# Nanobody variants against a four-helix bundle copper-binding protein

The target was a four-helix bundle copper-binding protein from Bacillales.

Target sequence: MGVLSGSPSNMDQCIEECLKCARACEECHTACLQEPDVQARITCIKHLNDCAEICFQSAALMARNSQSAKDFCNLCANMCEGCATECDKFQDEYCKECANICRTCANTCRQMAS

Starting nanobody, numbered sequentially along the chain: EVQLVESGGGVVQPGGSLRLSCAASGFTFSYYDMSWVRQAPGKGPEWVSSISDDGGLTLYADSVKGRFTISRDNSKNTLYLQMNSLRPEDTALYYCARDVMITGDGSIRNYRYHSSQGTLVTVSS

The two are predicted to dock like this:
Amino acid sequence: MGVLSGSPSNMDQCIEECLKCARACEECHTACLQEPDVQARITCIKHLNDCAEICFQSAALMARNSQSAKDFCNLCANMCEGCATECDKFQDEYCKECANICRTCANTCRQMAS
Amino acid sequence: EVQLVESGGGVVQPGGSLRLSCAASGFTFSYYDMSWVRQAPGKGPEWVSSISDDGGLTLYADSVKGRFTISRDNSKNTLYLQMNSLRPEDTALYYCARDVMITGDGSIRNYRYHSSQGTLVTVSS
Repeated sequence: MGVLSGSPSNMDQCIEECLKCARACEECHTACLQEPDVQARITCIKHLNDCAEICFQSAALMARNSQSAKDFCNLCANMCEGCATECDKFQDEYCKECANICRTCANTCRQMAS
Repeated sequence: EVQLVESGGGVVQPGGSLRLSCAASGFTFSYYDMSWVRQAPGKGPEWVSSISDDGGLTLYADSVKGRFTISRDNSKNTLYLQMNSLRPEDTALYYCARDVMITGDGSIRNYRYHSSQGTLVTVSS
């Protein structure tokens, strides 16, 4: 919950999901770099990096009540969906968990921006 | 292997209530968001509701908001859907599903795991 009072809203929930997703993507990115098959993960790693960046930015815009927040969330949702697809290619539990978090974030962003 | 088994469907009059259950096995239930999807006769699948892995976030299709409540019990690996104020247009085969993606208008983009059986809900006078 943020520092401004009020009932939870779709936007408040979206902010929290974006921050959770950004963290998950940074952690998954870092873990993938240590794997013996890292060359097979390059596309996933690129998606994770982009997804983390757009999720952080989307959370910031929503927190500021920016008129651009919905446009960013629509892009964020598409990037999170692509990131989840990449993470699903790997059997590591952290990849599966990250993919789930990315799907939750994408669905939440799309409902918020609709 | 992932298995999802639905129960709780039946025939009910308009305005009535039903509670659906979905027993999950073959995966770590508490790691995954879960969803309810329904399919009316002659129509494609329709997303109904989703709940996050810890239960802290719930999403609903506009057609069911205020009438349906999704919940989960991670200690029992069970997903629930409480359906109140049922209408004839809620008549459908209801499935639980994992890994559901939706569009901005709540249509299904993709899902990977659901029961082959579902549970039938019929709302009629």

All structures and changes in binding described here were computed predictions, and none was measured.

## CDR1 and the central CDR3 contacts

The first variant carried D33S in the nanobody's CDR1. D33 had hydrogen-bonded to target N100 and T104, rested against T104 and made a backbone hydrogen bond with N100. The variant was predicted to bind far better and became the template, the design on which further mutations were made. S33 kept the backbone bond and the bond to T104. Binder Y32 now met target N100 and binder G104 gained a backbone bond with target Q111, while binder L57 left target E17. A small, neutral side chain probably let the loops settle against this polar stretch of helix without burying a charge.

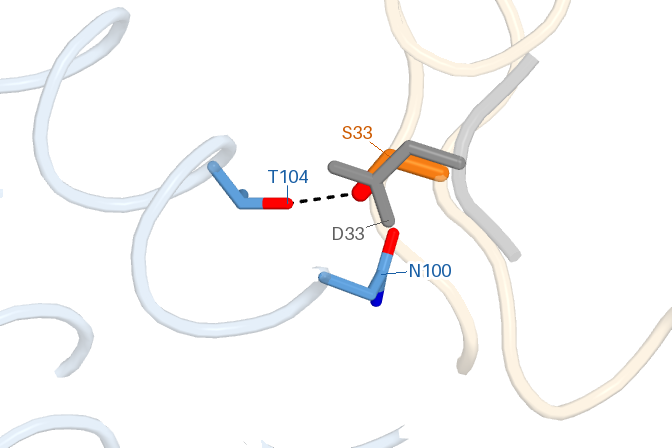
D33S beside target N100 and T104, with the old side chain in gray, the new one in orange and the target's residues in blue. The close-ups each come from a single predicted structure, whose polar contacts are dashed; the discussion ignores those that don't recur across predictions.

M101E and G106L were made together in CDR3. M101 had lain against target E81 and R103, while G106 only grazed target Q111. The pair was computed to be highly unfavorable and was dropped. No reliable bound structure emerged. Glutamate may have been repelled by target E81, although replacing a flexible glycine could also have disturbed the loop.

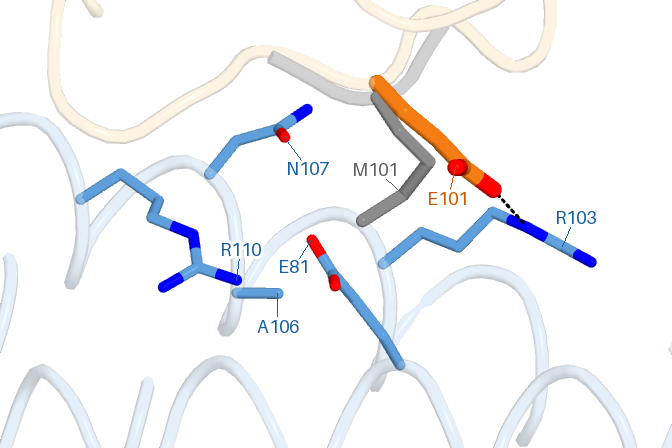
M101E with target E81, R103, A106, N107 and R110.

I102Y changed a residue that had packed against target N107 and Q111 and made a backbone hydrogen bond with N107. On this template it was expected to hurt badly, so isoleucine stayed. Y102 made the same contacts. Target N107 lost binder L59 and gained binder M101 as a neighbor, and binder L57 returned to target E17. These small shifts did not explain so large a loss.

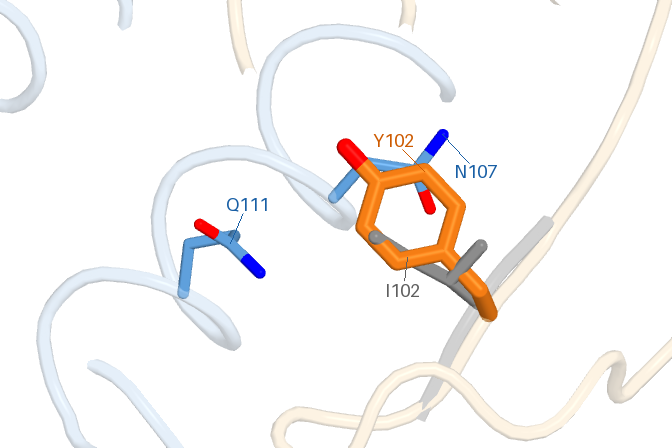
I102Y with target N107 and Q111.

I102S put a small polar residue in place of the same isoleucine, next to target N107 and Q111. It was predicted to be very harmful and was not kept. The nanobody could not be placed with confidence, possibly because serine offered too little surface to cover those target side chains.

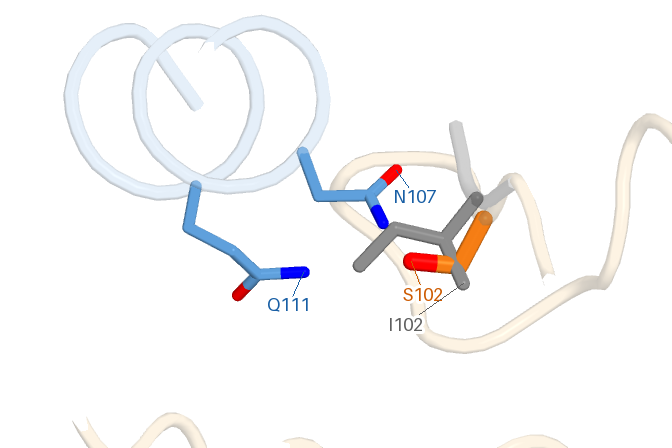
I102S with target N107 and Q111.

The next variant combined Y31M with D99S. Y31 had leaned on target E97 and made a backbone hydrogen bond with target N100, and D99 had packed against target R103 in a salt bridge. Predicted binding was far worse, leaving the template unchanged. The bound arrangement was too uncertain to read. Losing the ring at binder position 31 or the acid at 99 could each have contributed.

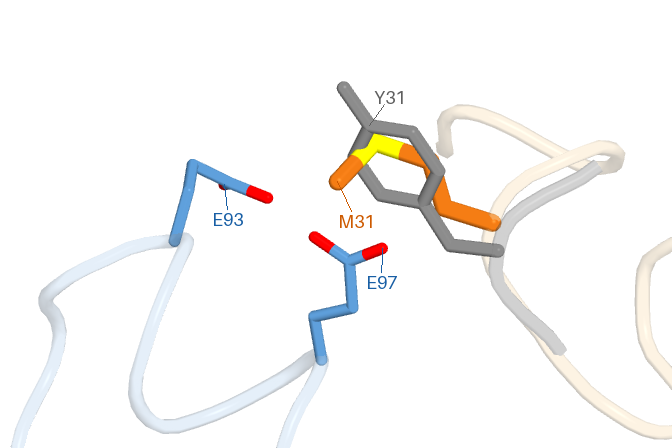
Y31M with target E93 and E97.

T58S was paired with M101W. T58 had only brushed target Q13, whereas M101 had sat against target E81 and R103. The combination was computed to be unfavorable and was set aside. S58 stayed at the margin, and W101 kept the methionine's partners while reaching target A84. Among other shifts, binder G104 lost its backbone bond with target Q111 and binder R109 stopped packing against target R110. The bulky indole may have gained its contact by displacing other parts of CDR3.

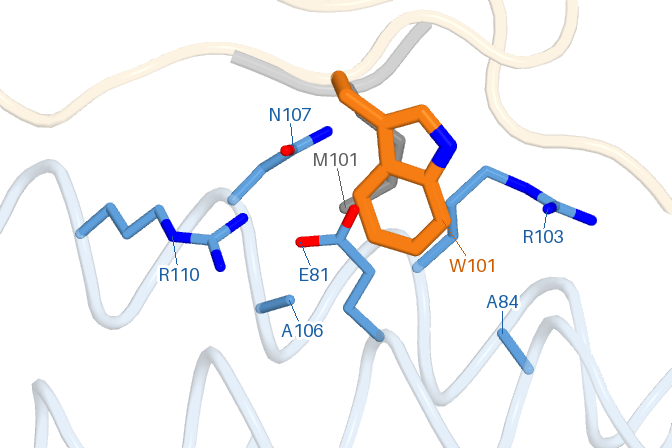
M101W with target E81, A84, R103, A106, N107 and R110.

## CDR1, CDR2 and the flanks of CDR3

Y31H and R112K came next. Y31 had touched target E97 and made a backbone bond with target N100, while R112 had formed a salt bridge with target D88 close to the like charge of target R103. The pair was predicted to be helpful, and this variant became the template. H31 lacked the bond with N100 but both packed against and hydrogen-bonded to E97. K112 had no lasting contact with the target. The gain may have come from the new polar bond, from relief of repulsion near R103, or from both.

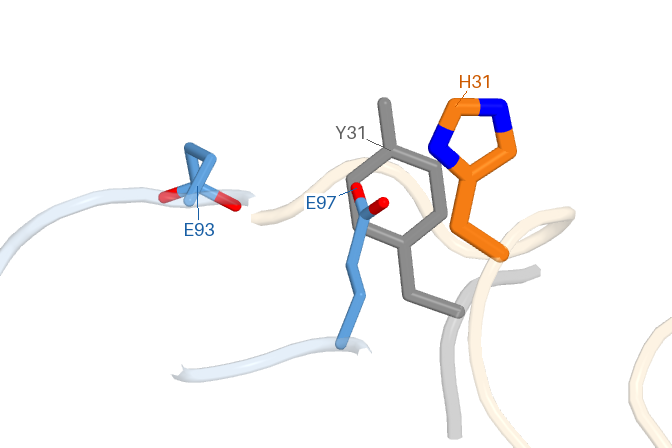
Y31H with target E93 and E97.

S33E was made together with G104A. S33 had a backbone hydrogen bond with target N100 and a hydrogen bond to target T104, and binder G104 had backbone bonds with target Q111 and S114. The variant was predicted to bind far worse and was discarded. E33 pressed against T104 and hydrogen-bonded to target N107 instead. A104 touched target R110 and S114 but lost the bond with S114. Returning an acid to binder position 33 was a plausible cost, though the alanine may have added to it.

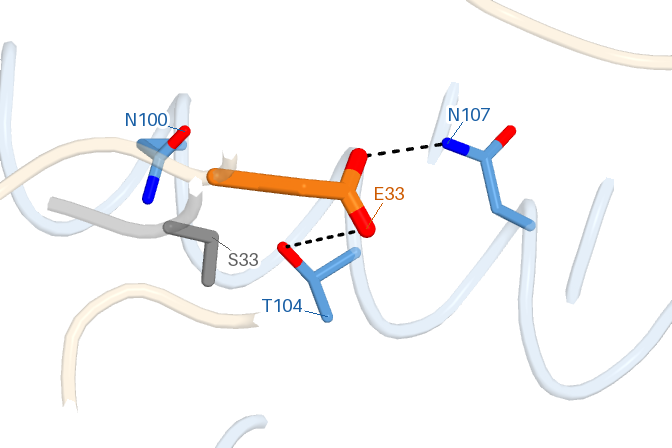
S33E with target N100, T104 and N107.

In CDR2, S52T was combined with L59G. S52 had made no consistent contact, and L59 had rested on target N107. These mutations were expected to hurt, and neither was retained. T52 only skimmed target E17 and T104, and G59 fell out of contact. Binder K112 gained a salt bridge with target D88, while binder G104 lost its bond with target Q111. Glycine may have removed useful packing and loosened the strand, but its effect was not isolated.

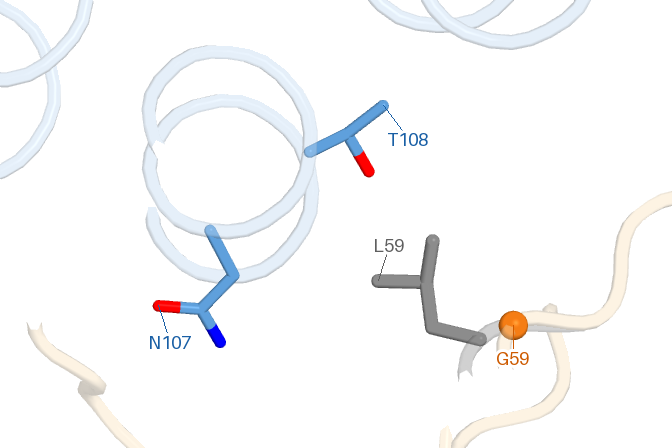
L59G with target N107 and T108.

Y32N and D99Y removed one aromatic ring and introduced another. Y32 had packed against target N100, and D99 had lain against target R103 as its salt-bridge partner. The computed effect was strongly unfavorable, so the template stood. N32 hardly reached N100, and Y99 touched R103 without pairing its charge. New contacts from binder H31 to target E93 and from binder D54 to target K20 did not compensate. Lost cover over N100 or excess bulk beside R103 were likely causes.

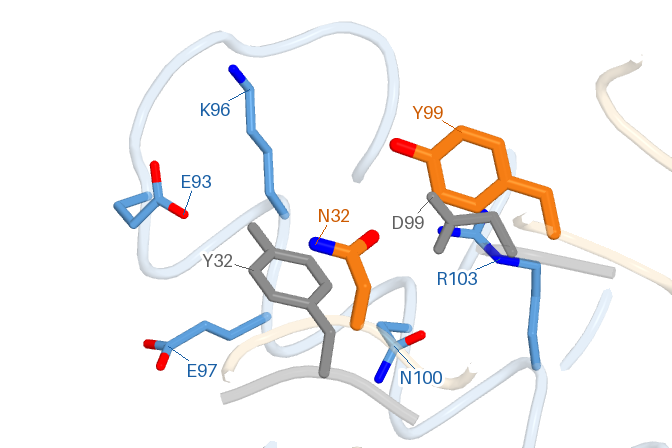
Y32N and D99Y with target E93, K96, E97, N100 and R103.

Another variant carried R98K and T103I. Binder R98 had no stable partner on the target, and binder T103 had lightly touched target R110 and Q111. The pair was predicted to be very harmful and was dropped. Neither new residue held a contact. Binder I102 came away from Q111, and binder G104 lost its backbone bonds with target Q111 and S114. This suggested that one or both original residues supported the shape of CDR3.

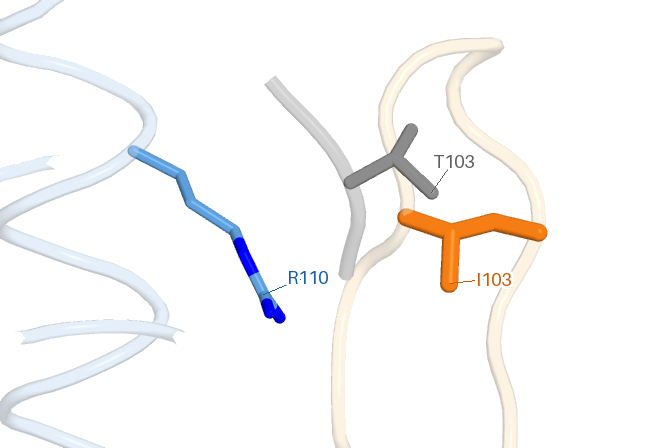
T103I with target R110.

## CDR2 and CDR3 at the edges of the site

S33E was then paired with L57F. S33 had bonded to target N100 and T104, and L57 had spanned target Q13, E17 and T108. This variant was predicted to bind worse and was not adopted. E33 kept the serine's bonds and packed against T104, but F57 touched only Q13, and binder W47 lost contact with target Q111. Either the larger, charged residue at 33 or the reduced packing around 57 could have been responsible.

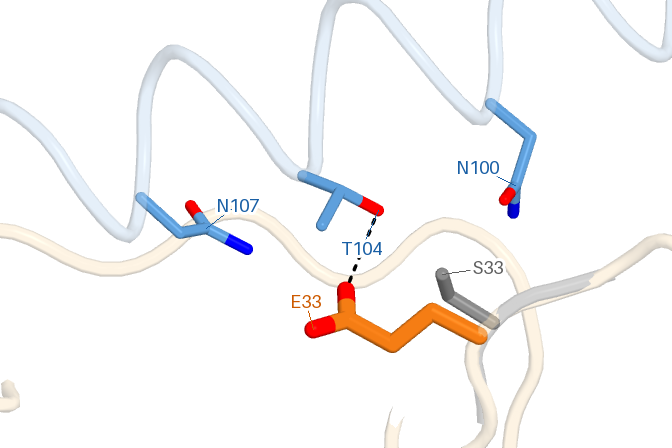
S33E with target N100, T104 and N107.

R109S removed an arginine that had formed a salt bridge with target E81 while lying near the positive charge of target R110. The mutation was predicted to be harmless but no improvement, and the template kept R109. S109 scarcely reached E81, and binder G104 lost its backbone bond with target Q111. The lost attraction and the relieved repulsion may have roughly canceled.

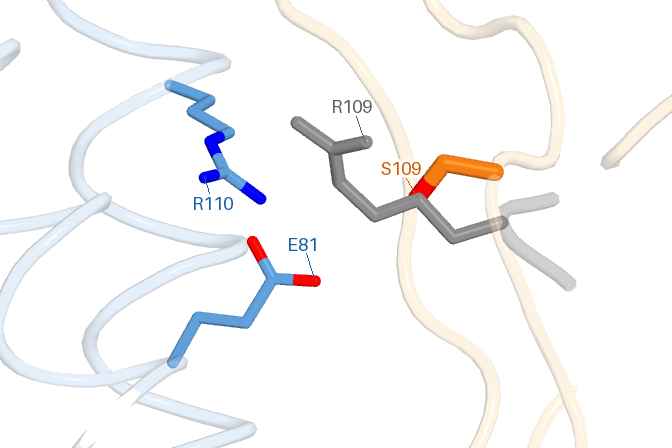
R109S with target E81 and R110.

L57Y replaced the leucine that had lain across target Q13, E17 and T108. It was computed to be about neutral, so the template did not change. Y57 packed against target Q13 and E16, and binder D99 lost its salt bridge with target R103. This edge of the site seemed able to accept an aromatic ring, exchanging one patch of packing for another.

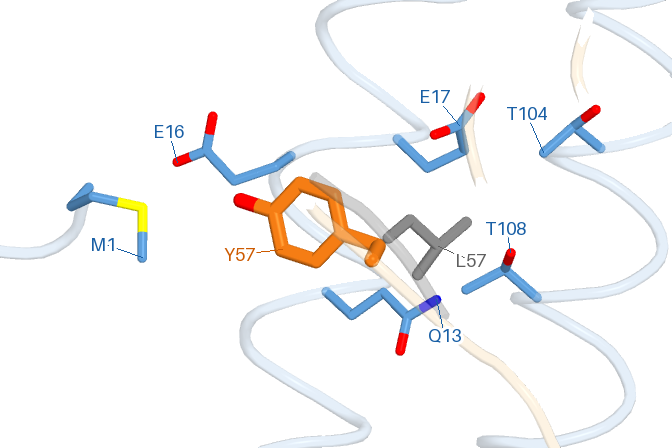
L57Y with target M1, Q13, E16, E17, T104 and T108.

S52Y and R109Y placed tyrosines in CDR2 and CDR3. S52 had been without a regular contact, and R109 had paired with target E81 near target R110. Together they were expected to hurt greatly, and both were left behind. Y52 packed against target E17, K20 and T104 and hydrogen-bonded to K20. Y109 rested on E81, and binder L59 left target N107. Despite its added contacts, the ring at 52 may have crowded the interface, though a cost from Y109 could not be excluded.

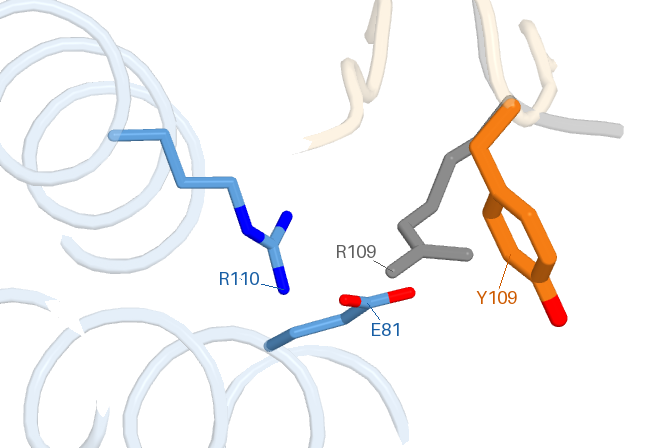
R109Y with target E81 and R110.

D53S was combined with G104A. D53 had formed a salt bridge with target K20, and binder G104 had made backbone bonds with target Q111 and S114. The result was computed to be unfavorable, and the template was retained. S53 made only glancing contact with K20, as did A104 with target R110, Q111 and S114. Polar interactions disappeared at both sites, and either loss could have accounted for the decline.

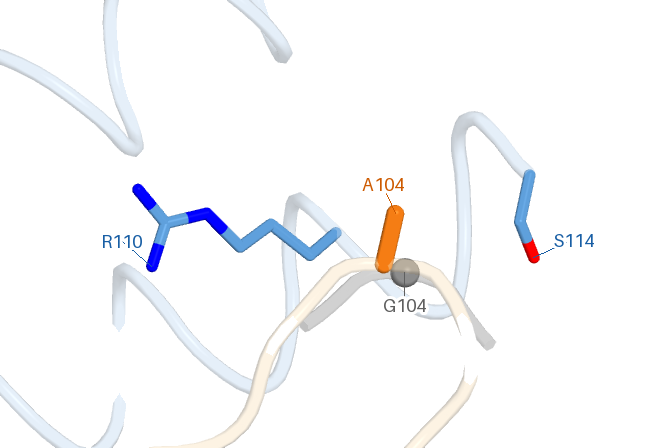
G104A with target R110 and S114.

## Around the target helix from N100 to Q111

S33N and V100Y altered two residues facing the same helix. S33 had bonded to target N100 and T104, and binder V100 had made a backbone hydrogen bond with target N107. The variant was predicted to bind far worse and was rejected. It gave no trustworthy model of the complex. Both replacements were larger, so they may have prevented the close approach that backbone hydrogen bonds require.

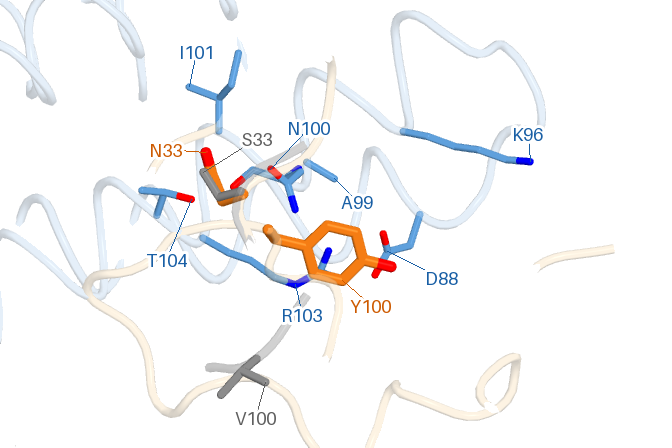
S33N and V100Y, laid onto the template's pose, with target D88, K96, A99, N100, I101, R103 and T104.

S33E was also tried with M101F, changing the serine bonded to target N100 and T104 and the methionine against target E81 and R103. This pair was predicted to be harmful and was not carried forward. E33 traded the hydrogen bond to T104 for one to target N107, and F101 added packing against target A106. Target Q111 gained a backbone bond with binder Y60 but lost its contacts with binder I102 and G104. The glutamate may have fitted poorly, or the rigid ring may have shifted CDR3.

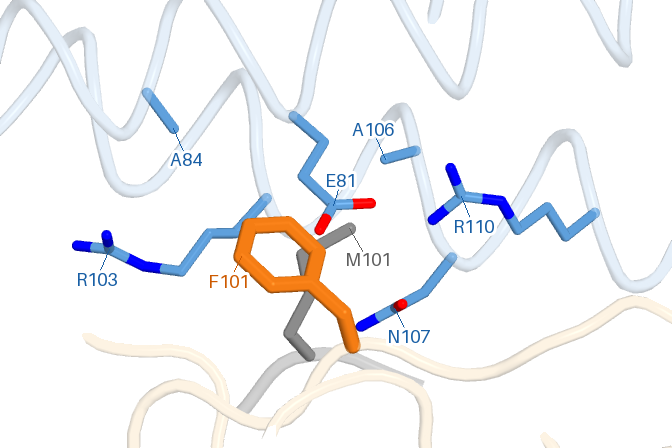
M101F with target E81, A84, R103, A106, N107 and R110.

L57F and I102Y were made together. L57 had touched target Q13, E17 and T108. I102 had packed against target N107 and Q111, with backbone bonds to target N107 and R110. The combination was expected to help, and it became the template. F57 lay against target Q13 and E16, and Y102 kept the isoleucine's contacts except the bond with R110. Binder L59 left N107, binder D99 lost its salt bridge with target R103, and binder G104 lost its bond with target S114. The contacts did not explain the gain. Since I102Y alone had fared badly, its effect probably depended on F57 or on the H31 and K112 acquired in between.

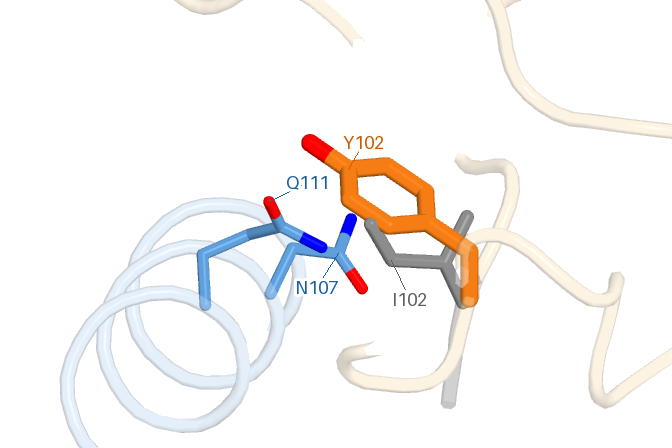
I102Y with target N107 and Q111.

## The whole interface

The variant with L57F and I102Y was the best of the series. It also carried Y31H, D33S and R112K, and was predicted to bind far better than the starting nanobody.

Final sequence: EVQLVESGGGVVQPGGSLRLSCAASGFTFSHYSMSWVRQAPGKGPEWVSSISDDGGFTLYADSVKGRFTISRDNSKNTLYLQMNSLRPEDTALYYCARDVMYTGDGSIRNYKYHSSQGTLVTVSS

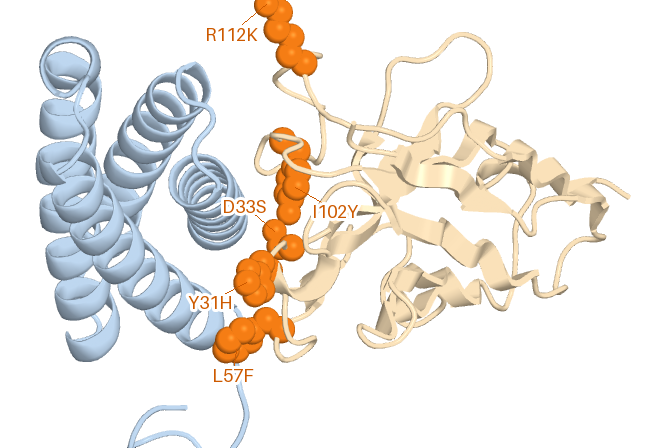
The whole final complex, with the target in pale blue, the binder in pale orange and the side chains that differ from the start as orange spheres.

The final interface was modelled with confidence and centered on the target helix running through E97 to Q111. In CDR1, the predictions favored a small, neutral hydrogen-bonding residue at position 33, facing target N100 and T104. D33S was the only mutation predicted to help on its own. Beside it, the favored arrangement had a histidine at 31 bonding to target E97 and a tyrosine at 32 covering target K96, E97 and N100.

In CDR3, the predictions favored keeping D99 next to target R103, although the salt bridge itself appeared dispensable, and a flexible methionine at 101 against target E81, R103 and N107. Binder V100 and Y102 made backbone bonds with target N107, and binder T103 and G104 did so with target Q111. Position 102 suited a substantial packing side chain, with the choice between isoleucine and tyrosine apparently depending on the rest of the nanobody. Position 109 tolerated serine.

In CDR2, the favored residues were an acid at 53 for target K20, a small serine at 52, leucine at 59, and leucine or an aromatic ring at 57 against target Q13.

The predictions argued against an acid at binder position 33 and serine at 102. Larger residues at 52, 100 or 104, an acid or a ring at 101, and the R98K and T103I pair were also disfavored, though that evidence came only from double mutations. Overall, they favored a close backbone fit along the target helix over extra contacts from added bulk.